# Designing a nanobody against a Pedobacter DUF3892 protein

The target, a DUF3892 domain-containing protein from a Pedobacter species: MSLIMSRHEIKCIDKSNRTNPNERLEFISGLNGNGTRWRVSQEKAIEGIESGKWEFFIMVNGLEIDIEISIYGHYKILKAKTVVNGLEILLSLPECSY

The starting binder, a nanobody (VHH): QVQLVESGGGLVQPGGSLRLSCVASGFTVSDYQINWFRQAPGKEREFVAGVEPGRGRTYYADSVKGRFTVSRDDAKNTVYLQMNSLKPEDTGVYYCKRIEPDDDLGLWGQGTQVTVSS

Folding the sequences together gives this model.
Amino acid sequence: MSLIMSRHEIKCIDKSNRTNPNERLEFISGLNGNGTRWRVSQEKAIEGIESGKWEFFIMVNGLEIDIEISIYGHYKILKAKTVVNGLEILLSLPECSY
Amino acid sequence: QVQLVESGGGLVQPGGSLRLSCVASGFTVSDYQINWFRQAPGKEREFVAGVEPGRGRTYYADSVKGRFTVSRDDAKNTVYLQMNSLKPEDTGVYYCKRIEPDDDLGLWGQGTQVTVSS
């Protein structure tokens, strides 16, 4: 029996100022059911996915698109599992505001 | 063991100041979003202020902007809430909380009492 796992929509992201797109994602953020905003680093999100604690997805035109771990060189990064019109859609999310 | 422990509460006159501490154990405080909440008797807990993971940007409820300041000392693994110009309306139990996806599993401190009375 697996550990308790929860599934969360990413509403917005924070990007670095780096030029390499594979190094641009810093934080992901969304809302819990009680309205509390959550925010985690890419690294903590990956730890949560790998431990079976969390799953993440984004909404595109009413469709849930899962977020997966991808390998870039020696780094783990997050990407949308399925492209839409050839685009990497995780990096297309709006920047988070406060 | 993973925990948050608040301290620094007390009795203070209106216009006074207090500094609350939220000490994290078992995890690195800068990896997580930490929010302060307060609860007055007979009321629900309400958001007060918080700090982002990483860069440590801070944000505040309208009722405390300009009077309260959140800060984080990564070397001490501690988040602070500096409360100035205190009002009786600020009375309550103050809690810090580690915010995660799925807030039902979030980590709370035990709370520290702040009483502002004339």

The site lay mostly on the target's strands, including the stretch from Thr36 to Val40, and mixed aromatic side chains with positively charged arginines and lysines. All three of the nanobody's binding loops reached it: CDR1 near target Arg37, Arg39 and Lys44, CDR2 near target Phe27, Arg39 and Tyr98, and CDR3 around target Asn32, Trp38 and Trp54. Numbering here is sequential along each chain and follows no antibody scheme.

All structures and binding effects were predicted by computation, and none was measured in an experiment. A script chose the swaps, and each mutant was made from the running best and compared with it.

1. P101A replaced a CDR3 proline that nestled among target His8, Trp38, Val40, Trp54 and Phe56. The mutant ranked far lower than the starting design and was dropped. It could not be placed on the target with confidence, so its contacts were uncertain. Alanine probably filled less of this largely aromatic pocket, and it lacked the ring with which proline restrains a backbone.

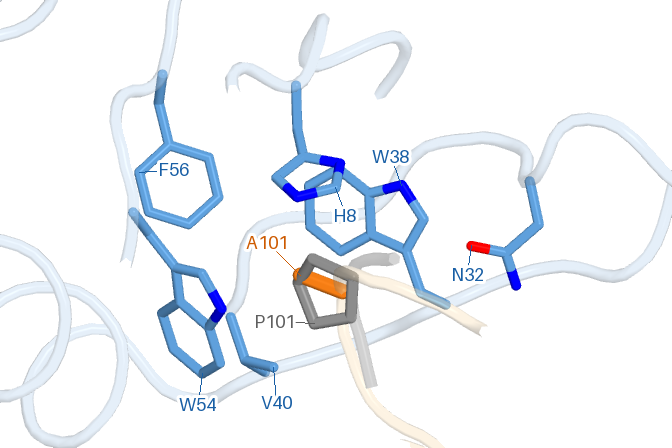
P101A with target His8, Asn32, Trp38, Val40, Trp54 and Phe56, showing the old side chain in gray, the new one in orange and target residues in blue. Dashes in these pictures mark polar contacts in a single prediction; the text goes by what most predictions agree on, which may be fewer bonds.

2. P101Q put a longer, polar glutamine in place of the same pocket-filling proline. This swap was computed to be strongly unfavorable, and Pro101 stayed. Again no reliable binding arrangement emerged, which suggested that extra length was no substitute for a compact, nonpolar ring.

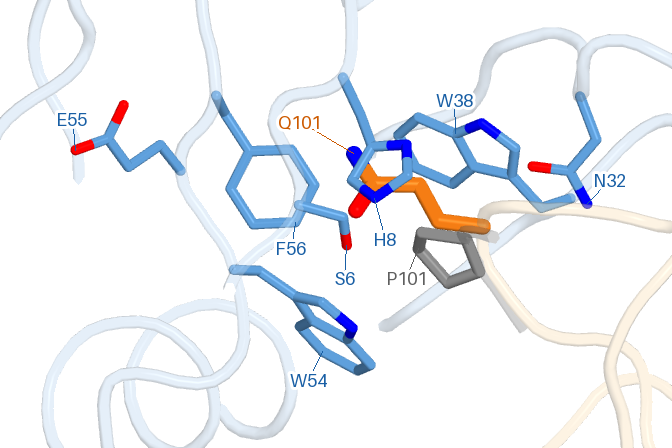
P101Q, laid onto the earlier design's pose, with target Ser6, His8, Asn32, Trp38, Trp54, Glu55 and Phe56.

3. Q33Y changed a CDR1 glutamine that hydrogen-bonded to the backbone of target Arg37 and Arg39. The modelled interaction got much stronger, making this the running best. Tyr33 lay against target Arg37, Trp38, Arg39 and Tyr98, whose broad, flat groups probably suited an aromatic ring. Nearby, binder Asp31 left target Lys44 and gained a backbone hydrogen bond to Arg39, while binder Glu52 moved its salt bridge from Arg39 to Arg37.

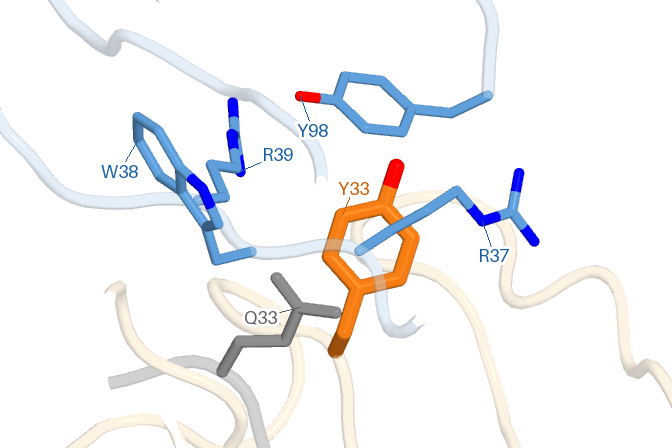
Q33Y with target Arg37, Trp38, Arg39 and Tyr98.

4. D31E lengthened the CDR1 aspartate, which now touched target Phe27 as well as making its backbone hydrogen bond to Arg39. The ranking was essentially unchanged, and Asp31 was retained. Glutamate kept both contacts and the negative charge, so its extra carbon apparently added little.

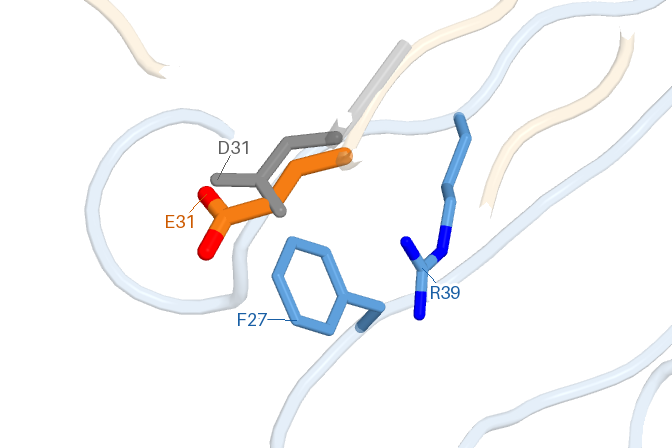
D31E beside target Phe27 and Arg39.

5. R55Y and Y59N came together in CDR2, where Arg55 only brushed target Tyr98 and Tyr59 only brushed target Arg37. The pair ranked far lower and was discarded. Neither new residue held a steady contact. Over in CDR3, Ile99 lost its packing against target Arg37, and Asp102 lost a hydrogen bond to target Ser6. The binder may have shifted as a whole, but neither swap could be singled out.

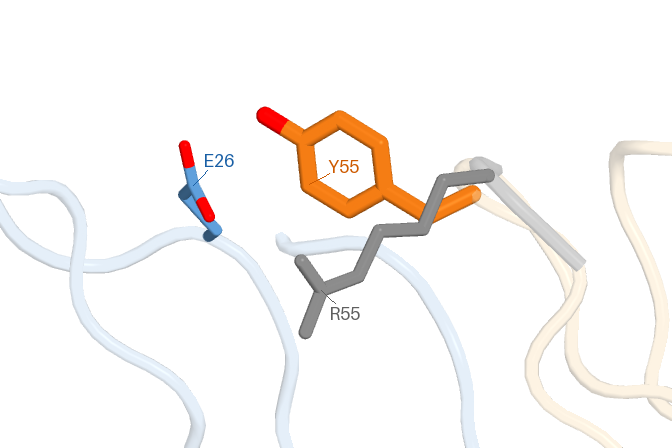
R55Y with target Glu26, the old binder laid onto the new pose.

6. G54L added a side chain at a CDR2 glycine that had no consistent contact with the target. The swap was computed to be favorable and joined Q33Y in the running best. Leu54 reached target Tyr98, and covering part of that ring with a nonpolar group was the likely benefit.

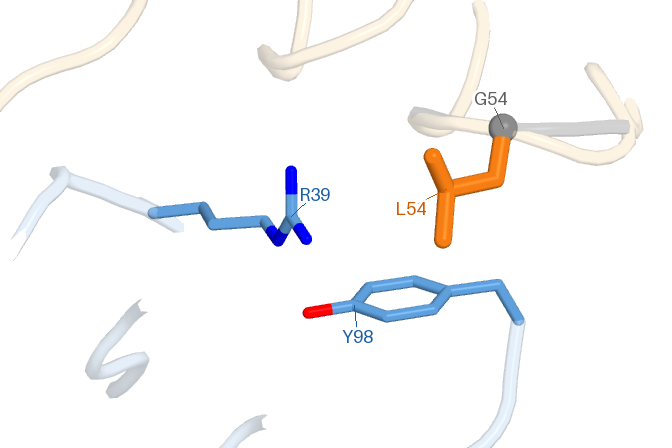
G54L near target Arg39 and Tyr98.

7. Y33D and Y59E replaced two binder tyrosines with acidic residues. Tyr33 had rested on target Arg37, Trp38, Arg39 and Tyr98, while Tyr59 grazed Arg37. The modelled interaction became far weaker, and neither swap was kept. Asp33 scarcely reached the two arginines, and Glu59 remained marginal. Binder Asp31 lost its hold on target Phe27 and Arg39, although binder Pro53 gained packing on Phe27 and binder Arg57 formed a salt bridge with target Asp14. Complementary charge seemingly could not replace ring packing, though the two swaps' effects were not separated.

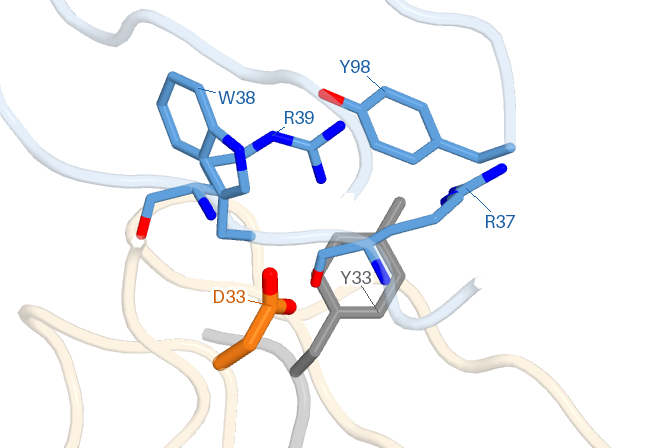
Y33D with target Arg37, Trp38, Arg39 and Tyr98.

8. D31F replaced the binder aspartate that touched target Phe27 and, by this stage, held Arg39 through both a backbone hydrogen bond and a salt bridge. This mutant ranked lower and was set aside. Phe31 preserved the packing and the hydrogen bond but could form no salt bridge. Since glutamate had been tolerated, the lost negative charge was a plausible cause.

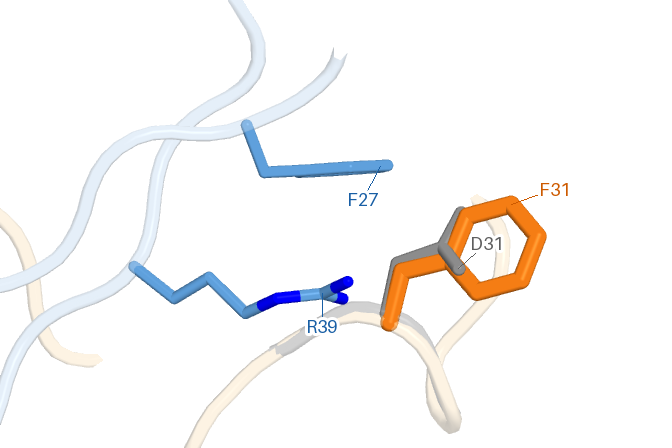
D31F beside target Phe27 and Arg39.

9. Y33L exchanged the binder ring lying on target Arg37, Trp38, Arg39 and Tyr98 for a branched, nonpolar side chain. It was computed to be highly unfavorable, so Tyr33 remained. The prediction gave no trustworthy placement for the mutant. With only one swap involved, this suggested that hydrophobicity alone was not enough at position 33.

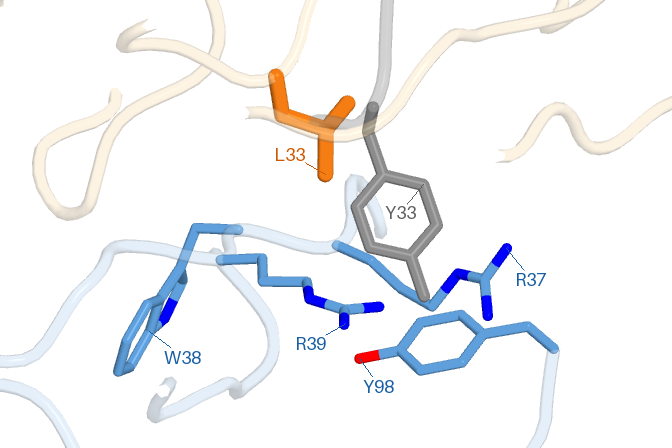
Y33L with target Arg37, Trp38, Arg39 and Tyr98.

10. R98Y removed a CDR3 arginine whose positive charge sat close to that of target Lys44. The modelled interaction stayed about level, and the swap was not carried forward. The binder's new tyrosine made only glancing contact with Lys44, while binder Glu52 gained packing on the target's own Tyr98. Like charges repel, but this pair may have cost little to begin with.

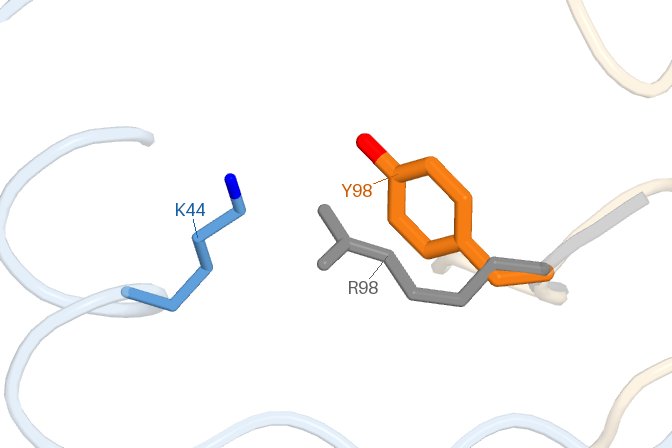
R98Y near target Lys44.

11. Y33N set a small, neutral amide where the binder's tyrosine met target Arg37, Trp38, Arg39 and Tyr98. The mutant ranked far below the running best, which stood. Asn33 hardly touched the arginines, and binder Asp31 lost its contacts with target Phe27 and Arg39. Binder Glu52 gained contacts with target Arg39 and Tyr98, and binder Pro53 with Phe27, but these apparently could not make up for the missing ring.

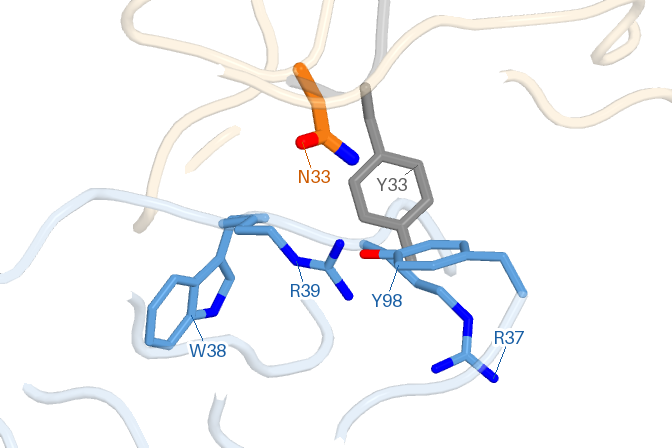
Y33N with target Arg37, Trp38, Arg39 and Tyr98.

12. P101G put glycine in place of the binder proline, which still occupied its aromatic pocket and also made a backbone hydrogen bond to target Trp54. The modelled interaction weakened sharply, and proline was kept. As with alanine and glutamine, no confident complex was predicted. Glycine probably left the pocket empty and made CDR3 more flexible.

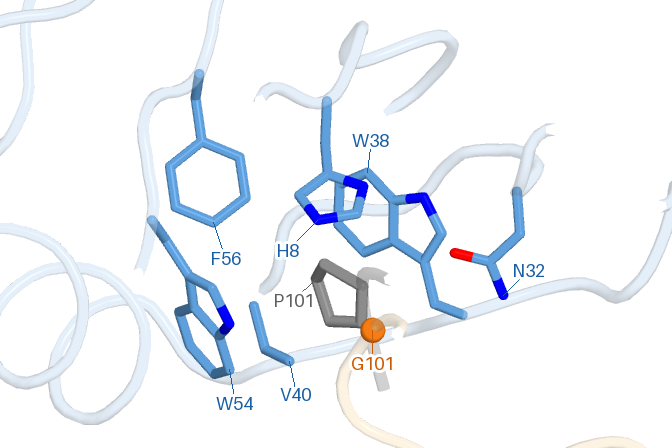
P101G with target His8, Asn32, Trp38, Val40, Trp54 and Phe56.

13. Y33W enlarged the binder ring on target Arg37, Trp38, Arg39 and Tyr98, while Y59F took the hydroxyl from a tyrosine that skimmed Arg37. Together they ranked much lower and were dropped. Trp33 kept the other partners but missed Arg39. Binder Tyr32 also lost its packing on Arg39, and the salt bridges from binder Asp31 and Glu52 to the two arginines disappeared. The larger ring may have fitted poorly, though Y59F could have contributed.

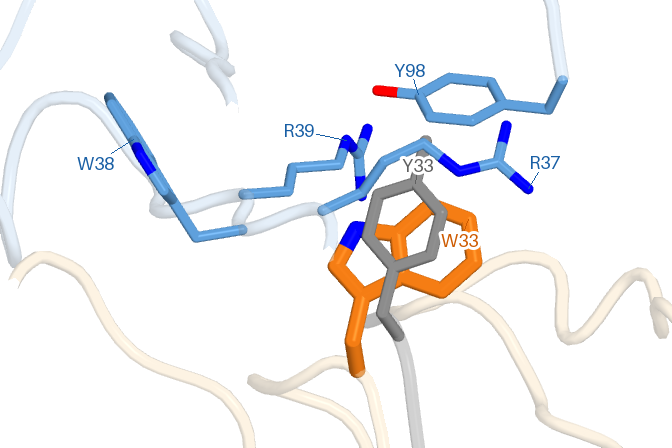
Y33W with target Arg37, Trp38, Arg39 and Tyr98.

14. D102L altered a CDR3 aspartate that made a backbone hydrogen bond to target Asn32. The change was computed to be very unfavorable, leaving Asp102 in place. The mutant had no dependable position on the target. A backbone contact alone did not explain such sensitivity; perhaps aspartate supported the loop's shape next to Pro101.

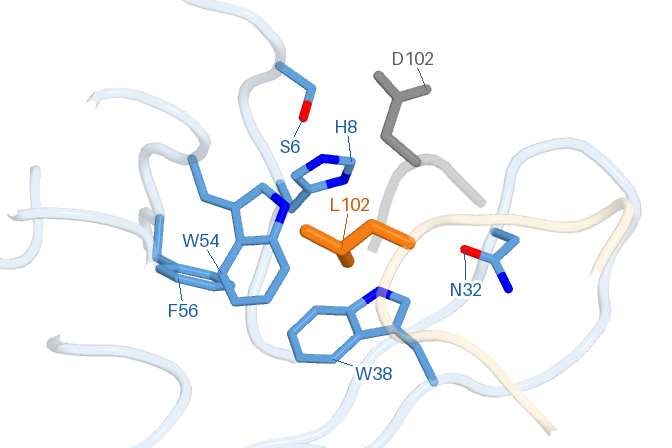
D102L with target Ser6, His8, Asn32, Trp38, Trp54 and Phe56.

15. Y33I substituted isoleucine for the binder tyrosine spanning target Arg37, Trp38, Arg39 and Tyr98. The result was a far weaker modelled interaction, and the running best was unchanged. Ile33 reached only Trp38 and Arg39, and binder Asp31 again lost its contacts. Binder Pro53 and Leu54 picked up target Phe27, and binder Glu52 paired with Arg39. Like leucine, isoleucine probably lacked the flat face needed to span this patch.

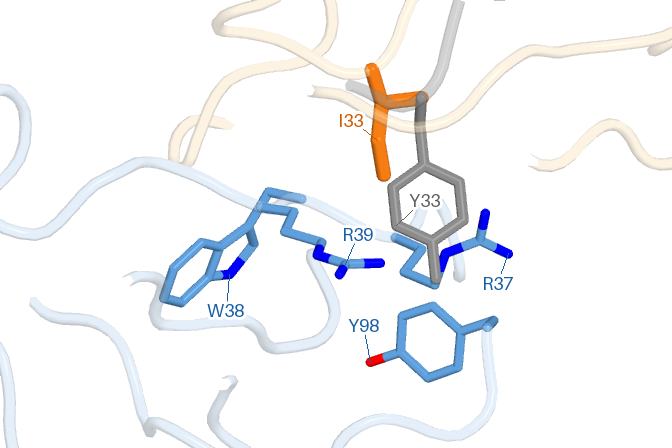
Y33I with target Arg37, Trp38, Arg39 and Tyr98.

16. D103T changed a CDR3 aspartate that lightly touched target Asn32. The mutant ranked lower and was not kept. Thr103 actually packed more fully against Asn32, so the contacts did not account for the result. Losing a negative charge near a positively charged site was one possible cost.

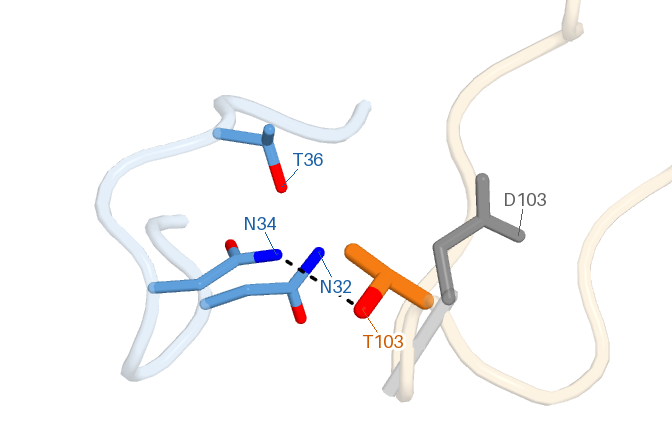
D103T near target Asn32, Asn34 and Thr36.

17. Y32D and Y33F changed neighboring CDR1 tyrosines. Tyr32 had leaned on target Arg39 and Val40, and Tyr33 on target Arg37, Trp38, Arg39 and Tyr98. The modelled interaction got stronger, and both swaps entered the running best. Phe33 kept all of its predecessor's packing partners, suggesting that the hydroxyl was dispensable, while Asp32 just grazed Arg39. Binder Arg57 gained a hydrogen bond to the backbone of target Ser97, and binder Asp31 lost its packing on target Phe27. An added acid near Arg39 may have helped, but neither swap was tested alone.

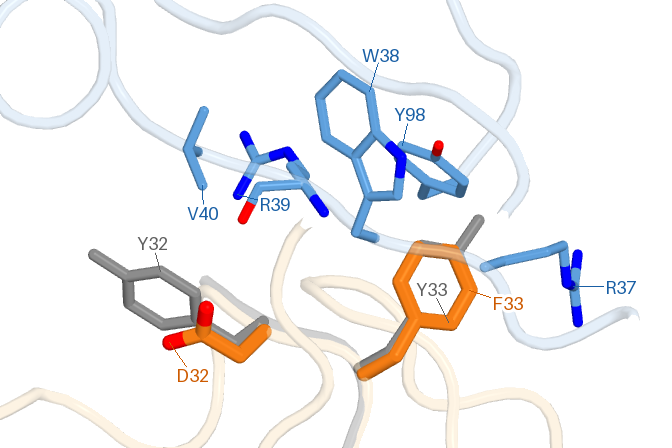
Y33F and Y32D with target Arg37, Trp38, Arg39, Val40 and Tyr98.

The best design overall carried Y32D, Q33F (by way of tyrosine) and G54L. It ranked far higher than the starting design, and its interface was predicted with confidence.

Its sequence: QVQLVESGGGLVQPGGSLRLSCVASGFTVSDDFINWFRQAPGKEREFVAGVEPLRGRTYYADSVKGRFTVSRDDAKNTVYLQMNSLKPEDTGVYYCKRIEPDDDLGLWGQGTQVTVSS

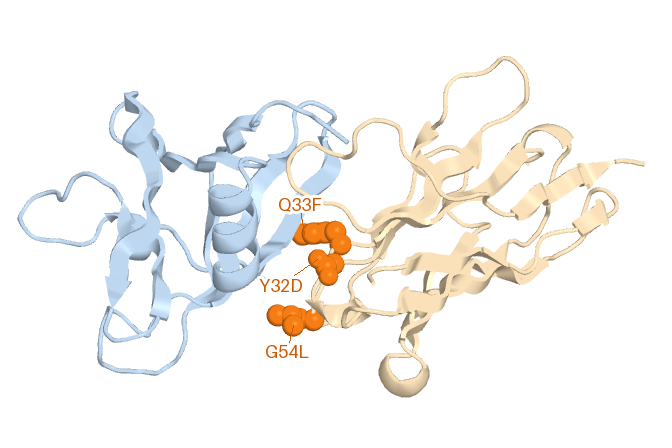
The whole final complex, with the target in pale blue, the binder in pale orange and the side chains that differ from the start as orange spheres.

Against this target, the predictions favored a binder with two anchors. One was proline at position 101, seated among target His8, Trp38, Val40, Trp54 and Phe56. The other was a single aromatic ring, tyrosine or phenylalanine, at position 33, lying across target Arg37, Trp38, Arg39 and Tyr98. Around these, they favored leucine at binder position 54 against target Tyr98, an acidic residue at 31 near target Arg39, and the original aspartates at 102 and 103. Aspartate at binder position 32 was supported only in combination with Phe33. In the final model, binder Ile99 also packed along target Thr36 to Trp38, binder Glu52 paired with target Arg37, and binder Glu100 with target Lys44 and Lys53, although no mutant tested those positions.

The changes to avoid, by the same predictions, were alanine, glutamine or glycine at binder position 101, polar or branched aliphatic side chains in place of the ring at 33, and the uncharged replacements tried at 31, 102 and 103. Aspartate or tryptophan at 33 and the swaps at 55 and 59 were disfavored too, but were seen only in pairs. Overall, the models preferred compact rings fitted to the target's aromatic and arginine surfaces, with acidic residues kept around them.